The binder covers a surface of a DUF6678 family protein from Flavobacteriaceae that has two parts: the face of an N-terminal helix rich in basic residues, and a neighbouring patch of strands and loops with exposed hydrophobic side chains.

Target sequence: MTKKSELYQIRKKEIRDSRIKETRNFIRSKSFSSLMNNHKWFQIFELIEEQQSEFELKTVRSFEIRKADSILELEKSSILIDNSGEFIEFLELEQITLKNTSELKSELNNLNVDFYEESDKIKIRGYSK

Starting nanobody (VHH): DVQLVESGGGSVQAGGSLRLSCAASGKTSSINFMGWFRQAPGKEREGVAAGIVGHDKTYYADSVKGRFTVSLDNAENTVYLQMNSLKPEDTALYYCAAIVIPPGHVGKPEYQDYWGQGTQVTVSS

This is the structural model for those sequences.
């Protein structure tokens, strides 16, 4: 039991390290520039937890649009969880899409977060392409 | 370390109900997720339901949605699985699992940090 549990934890760490490395390599290969850091992402998720029940996200290595619940973050970590139960590193976030409200825009301006408006939606990008 | 102990398994007729419990002990303050998996004879272990410690968010396999309910008692470090409208296809060894260290996926066996010993659920037709 204990030895088996240790093996699972080692494999889990290896999977995470590999995923982070692949993501960084992908970003480098595309010459993407980061627009965000973990602290600013954390501030945004704290802000939308009060205002938005659900949002959409896209990761840099996938075309899939995912839904996530704004309540979910792990304290002092750089991870959120989408509605399928998958952990997503903040460094993987290409874009999130939120409901457009004047309150949200005011708070994003206070945080110096750049955003794009599309009708009833606001988009926040983690990278410039 | 964390220890997980399941209870509440047993035999029931189709359409019946069972309630599973899983108590966590040890360094439980580090647990982020607790959930349930099952393994039927000849099949791979699959995710059933999971909850996030400290939040109201839950996750379910499609095959159990609407019939099973997972809940967490954070004060007792215990996760429950209420199983209603049981079918013979639900017959399996049910395992409690927990995630301490990200990354992961709450429904995939390879991402769980700790496992219980399992409790048998048998549903007869």
């Amino acid at each position: 039991m204990t030895k088996k549990s240790e093996l699972y934890q080692i494999r889990k760490k290896e999977i995470r390290d590999s995923r982070i490395k692949e993501t960084r390599n992908f970003i480098r290969s595309k010459s993407f520039s980061s627009l965000m850091n973990n602290h600013k992402w954390f501030q945004i998720f704290e802000l939308i937890e009060e205002q938005q029940s659900e949002f959409e996200l896209k990761t840099v290595r996938s075309f899939e649009i995912r839904k996530a619940d704004s309540i979910l973050e792990l304290e002092k970590s750089s991870i959120l969880i989408d509605n399928s139960g998958e952990f997503i590193e903040f460094l993987e976030l290409e874009q999130i899409t939120l409901k457009n409200t004047s309150e949200l825009k005011s708070e994003l301006n206070n945080l110096n977060v750049d955003f794009y408006e599309e009708s009833d939606k606001i988009k926040i990008r983690g990278y410039s392409k | 370390d964390v220890q997980l102990v399941e209870s509440g398994g047993g035999s029931v007729q189709a359409g019946g109900s069972l309630r599973l419990s899983c108590a966590a002990s040890g360094k439980t303050s580090s647990i982020n997720f607790m959930g349930w998996f099952r393994q039927a004879p000849g099949k791979e272990r699959e995710g059933v339901a999971a909850g996030i410690v400290g939040h109201d968010k839950t996750y379910y396999a499609d095959s159990v949605k609407g019939r099973f309910t997972v809940s967490l008692d954070n004060a007792e470090n215990t996760v429950y699985l209420q199983m209603n409208s049981l079918k013979p296809e639900d017959t399996a060894l049910y395992y409690c699992a927990a995630i301490v260290i990200p990354p992961g996926h709450v429904g995939k066996p390879e991402y769980q940090d700790y496992w219980g010993q399992g409790t048998q659920v048998t549903v007869s037709s």

All structures and changes in binding described here come from computation, not experiment. Residues are numbered sequentially along each chain, not by an antibody scheme. Each mutant is made from the template, the best nanobody so far.

## K57L and P103K

What happens when K57L in CDR2 is combined with P103K in CDR3?

Predicted binding is reduced. In the template, Lys57 lies against the target's Asp69 and hydrogen-bonds to its Asn83, while Pro103 rests on target Arg16. The mutant cannot be placed reliably. Leucine cannot make that hydrogen bond, and lysine may be repelled by Arg16, so either edit could be responsible.

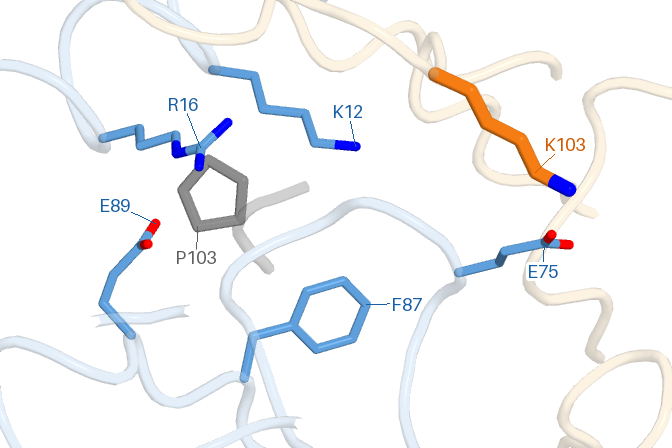
P103K laid onto the template's pose, with the old side chain gray, the new one orange, and target residues including Lys12, Arg16 and Phe87 blue. These views use one predicted model apiece and draw its polar contacts as dashes; only those that persist from model to model count as bonds in the text.

## D113W

How does D113W in CDR3 fare?

It is predicted to bind more weakly. Binder Asp113 forms a salt bridge with target Lys12, touches Gln9 and hydrogen-bonds through its backbone to Ser5. The mutant's pose is uncertain, but tryptophan cannot supply the charge that seems to suit this helix.

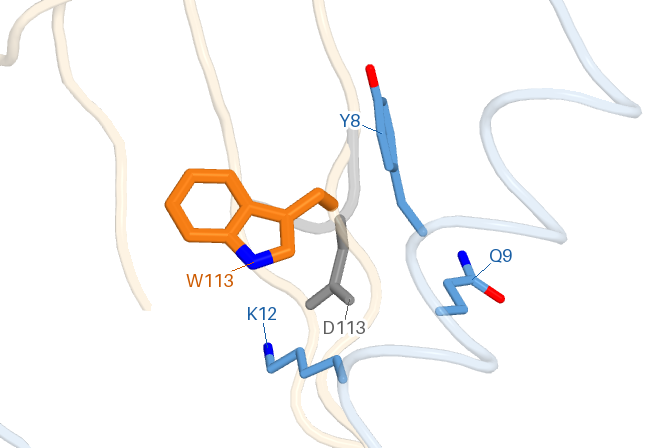
D113W overlaid on the template's pose beside target Tyr8, Gln9 and Lys12.

## Y111V

What does Y111V in CDR3 do?

The mutant is inferior by the score. Binder Tyr111 leans on target Ile15, and its backbone hydrogen-bonds to Lys12. No dependable pose emerges for the mutant, though valine is plausibly too short to reach Ile15.

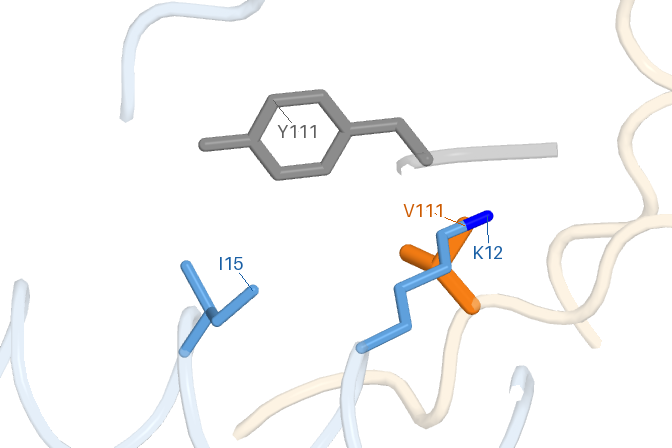
Y111V overlaid on the template's pose near target Lys12 and Ile15.

## G107L

What follows from G107L in CDR3?

The mutant is predicted to bind more tightly and becomes the template. Binder Gly107 has no stable target contact, and Leu107 only grazes target Ser84, while binder Ile52 loses touch with target Leu72. These contacts do not explain the gain; replacing a flexible glycine may steady the loop.

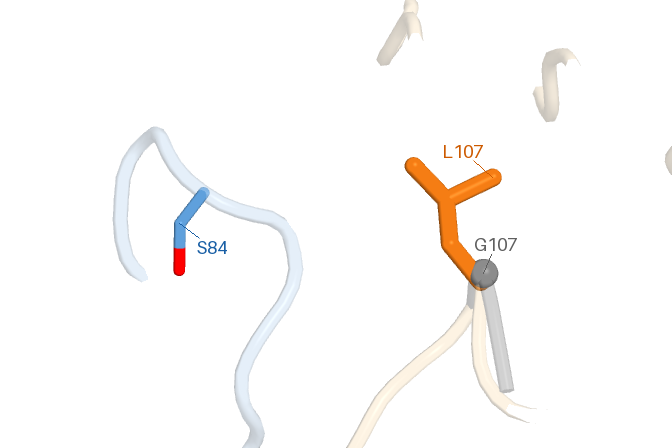
G107L beside target Ser84.

## Y111F

How does Y111F compare with the template?

Predicted binding is essentially unchanged, so the template keeps tyrosine. Tyr111 sits against target Lys12 and Ile15; phenylalanine still covers Ile15 and makes a backbone hydrogen bond to Lys12. The hydroxyl appears dispensable.

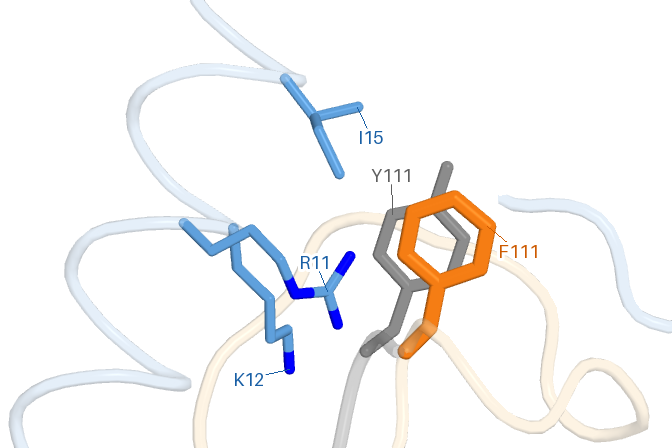
Y111F with target Arg11, Lys12 and Ile15.

## Y59H

What is the effect of Y59H in CDR2?

Predicted binding is reduced. Binder Tyr59 spreads across target Ile81, Asn83, Ser84 and Gly85. Histidine keeps Asn83 and Gly85 and hydrogen-bonds to the backbone of target Asp82, while binder Ile52 now meets Ile81. The larger ring's coverage seems worth more than these additions.

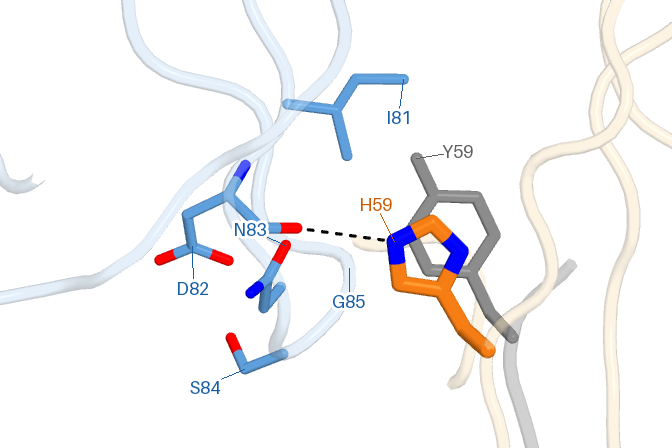
Y59H beside the target stretch from Ile81 to Gly85.

## F33Y and Y111D

What comes of pairing F33Y in CDR1 with Y111D in CDR3?

The mutant is far inferior by the score. In the template, Phe33 lies on target Ile81 and Phe87, and Tyr111 on target Lys12 and Ile15. Both edits bring polarity to largely hydrophobic contacts, a likely cost, but the mutant has no trustworthy pose and their shares cannot be separated.

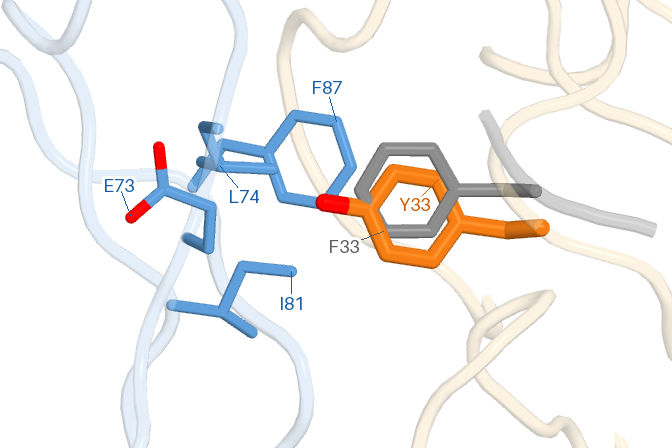
F33Y with target Glu73, Leu74, Ile81 and Phe87.

## P103S

Where does P103S in CDR3 leave the design?

Predicted binding is greatly improved, and the edit joins G107L in the template. Pro103, which in the outgoing template touches target Lys12, gives way to a serine against Arg16, and binder Val106 gains contact with target Ile81. Removing proline's backbone constraint may let the loop settle closer to the strands.

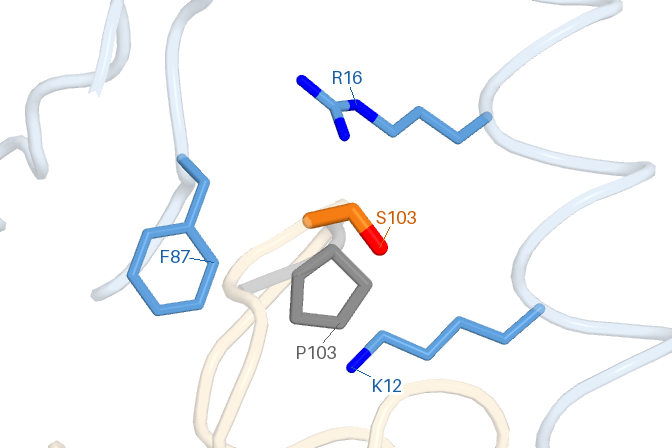
P103S with target Lys12, Arg16 and Phe87.

## V106Q

How does the design respond to V106Q in CDR3?

It is predicted to bind much more weakly. Like valine, glutamine touches target Ile81, Gly85 and Phe87 and pairs backbone to backbone with Gly85; binder Tyr114 even gains a hydrogen bond to target Gln9. The contacts alone do not explain the drop, but burying a polar amide among hydrophobic residues is probably costly.

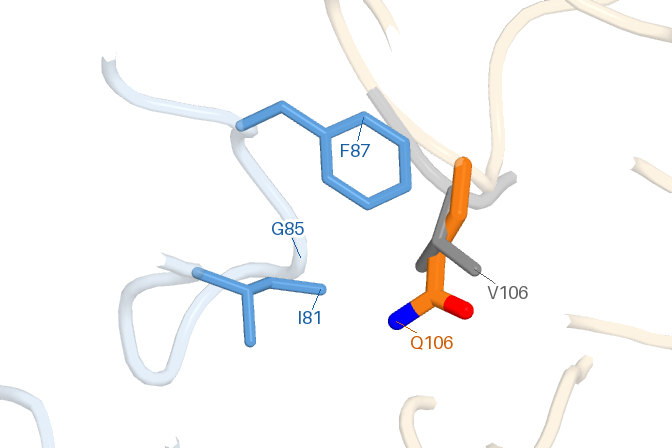
V106Q with target Ile81, Gly85 and Phe87.

## P109E and Y111F

What do the CDR3 edits P109E and Y111F do together?

The mutant is superior by the score, and both edits enter the template. Whereas Pro109 makes no lasting contact, Glu109 lies against target Tyr8 and hydrogen-bonds to it. Binder Phe111 keeps the backbone bond to target Lys12 and the contact with Ile15, and also presses on Lys12.

Elsewhere, framework Arg45 gains a hydrogen bond to target Tyr8 and binder Lys57 reaches target Ile71, though binder Asp113 loses its packing against Lys12. Since Y111F alone is neutral on an earlier template, P109E is the likelier source of the gain.

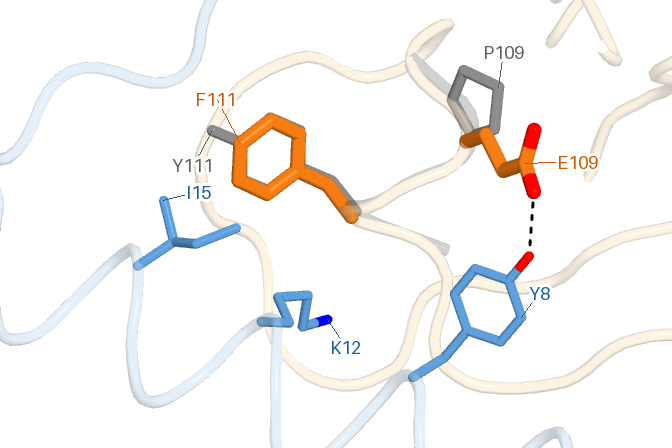
P109E and Y111F with target Tyr8, Lys12 and Ile15.

## F111V

What does F111V do to this template?

Predicted binding is sharply reduced. Valine retains the backbone hydrogen bond to target Lys12 but loses the ring's packing on Lys12 and Ile15, and binder Asp113 loses its backbone bond to target Gln9. New contacts with target Asn83 and Ser84 do not compensate. Again, valine seems too short.

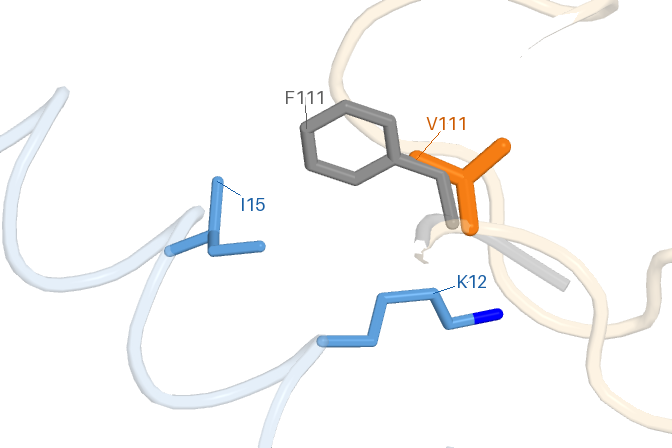
F111V beside target Lys12 and Ile15.

## N32Y and Y114F

How do N32Y in CDR1 and Y114F in CDR3 fare as a pair?

The mutant is predicted to bind more weakly. Binder Asn32 skims target Leu74, whereas tyrosine lies on Glu73 and Glu75. Binder Tyr114 brushes target Ser5 and Gln9, whereas phenylalanine meets Met1. CDR2 also lets go of target Ile71, and binder Val106 of target Ile81. These hydrophobic losses may explain the result, but neither edit can be singled out.

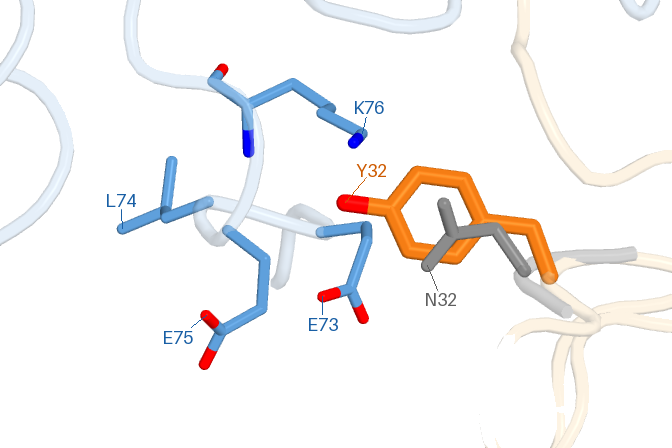
N32Y with target Glu73, Leu74, Glu75 and Lys76.

## N32E

What about N32E on its own?

Predicted binding is about the same, and the template keeps Asn32. A glancing contact with target Leu74 is exchanged for an equally faint one with Glu73, suggesting that neither side chain contributes much.

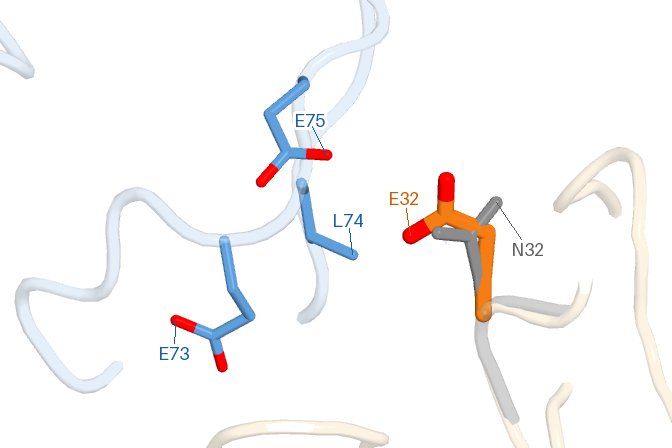
N32E near target Glu73, Leu74 and Glu75.

## G104N

What results from G104N in CDR3?

The mutant is far inferior by the score. The backbone pairing with target Phe87 survives, but binder Ser103 leaves target Arg16, and binder Arg45 and Glu109 lose their hydrogen bonds to target Tyr8. Making room for a side chain here probably distorts the loop.

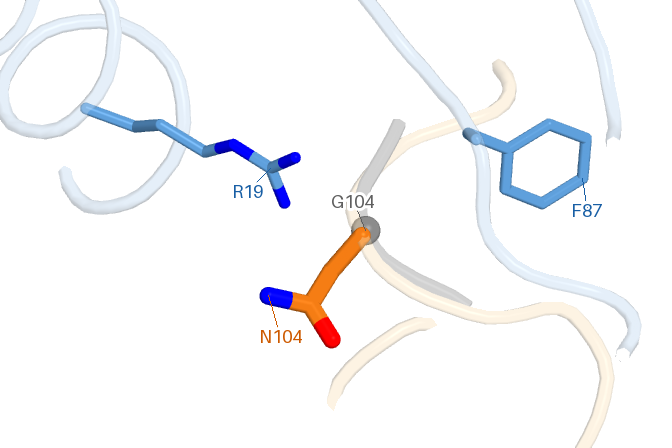
G104N with target Arg19 and Phe87.

## F111D

How does F111D compare with the template?

Predicted binding is reduced. Aspartate keeps the backbone bond to target Lys12 and forms a salt bridge with target Arg19, which binder Ser103 now also hydrogen-bonds. However, the ring's packing on Lys12 and Ile15 disappears, as do the bonds from binder Arg45 and Glu109 to target Tyr8. The new polar contacts apparently cannot replace an aromatic ring.

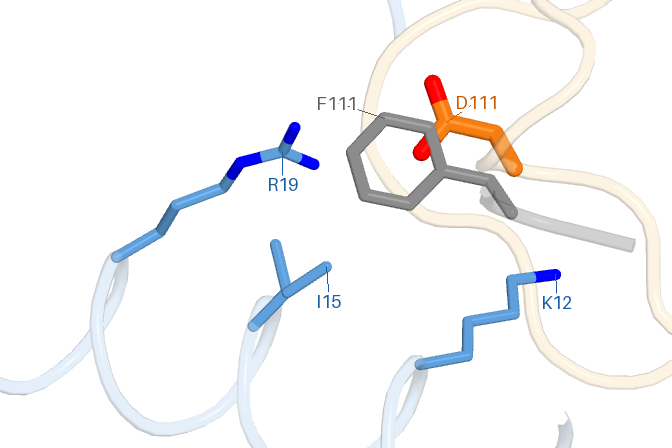
F111D with target Lys12, Ile15 and Arg19.

## N32I and S103V

What happens with N32I and S103V together?

The mutant is predicted to bind more weakly. Binder position 32 trades its light touch on target Leu74 for contact with Phe87, and Val103 adds target Lys12 and Ile15 to serine's contact with Arg16. Yet the hydrogen bonds to target Tyr8 vanish, and binder Val106 leaves target Ile81. Either edit may shift the binder away from these anchors.

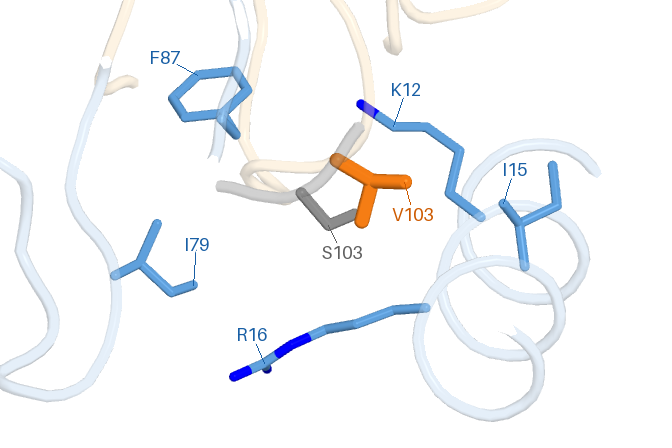
S103V with target Lys12, Ile15, Arg16, Ile79 and Phe87.

## P102R

What is the effect of P102R in CDR3?

The mutant is inferior by the score. Binder Pro102 rests on target Phe87; arginine keeps that contact, reaches Leu74 and Ile79, and hydrogen-bonds to Ser77. Meanwhile, binder Ile99 loses target Phe87, binder Val106 loses target Ile81, and binder Arg45 loses its bond to target Tyr8. The long side chain may gain its contacts by displacing others.

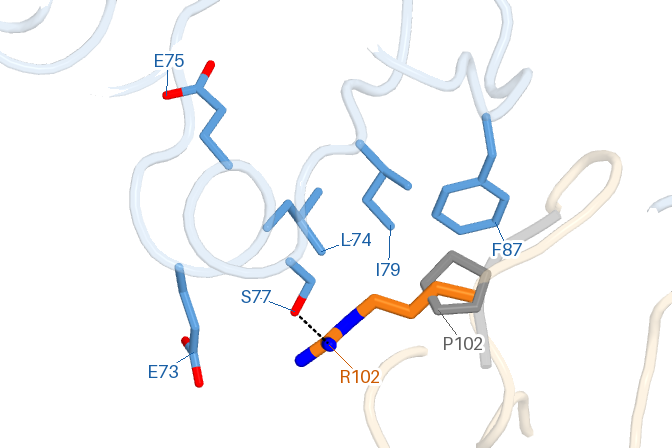
P102R with target residues including Leu74, Ser77, Ile79 and Phe87.

## The resulting design

The best design carries P103S, G107L, P109E and Y111F, all in CDR3. It is predicted to bind much more tightly than the starting nanobody, and its interface is modelled with confidence.

Final sequence: DVQLVESGGGSVQAGGSLRLSCAASGKTSSINFMGWFRQAPGKEREGVAAGIVGHDKTYYADSVKGRFTVSLDNAENTVYLQMNSLKPEDTALYYCAAIVIPSGHVLKEEFQDYWGQGTQVTVSS

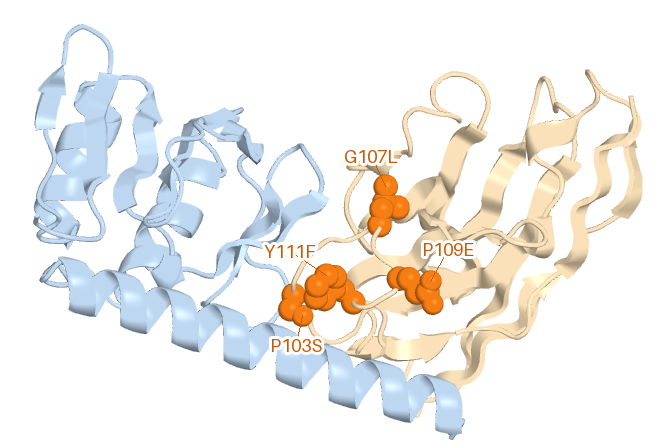
The whole final complex, with the target pale blue, the binder pale orange and the side chains that differ from the start as orange spheres.

Over the target's strands, the predictions favor hydrophobic cover for Ile81 and Phe87, supplied by binder Phe33, Ile99, Pro102 and Val106, with Tyr59 spanning the adjacent loop. Binder Gly104 and Val106 pair their backbones with target Phe87 and Gly85. Serine at 103 and leucine at 107 are preferred, perhaps for their effect on loop shape.

Along the helix, the predictions favor an aromatic ring at binder position 111 against target Ile15, an aspartate at 113 for target Lys12, and probably a glutamate at 109 for target Tyr8. They argue against a polar side chain at 106, replacing the glycine at 104, losing the ring at 111, a smaller ring at 59, and bulky replacements at 102 or 113. Extra contacts tend not to improve predicted binding when they come at the expense of those with target Tyr8 or Ile81.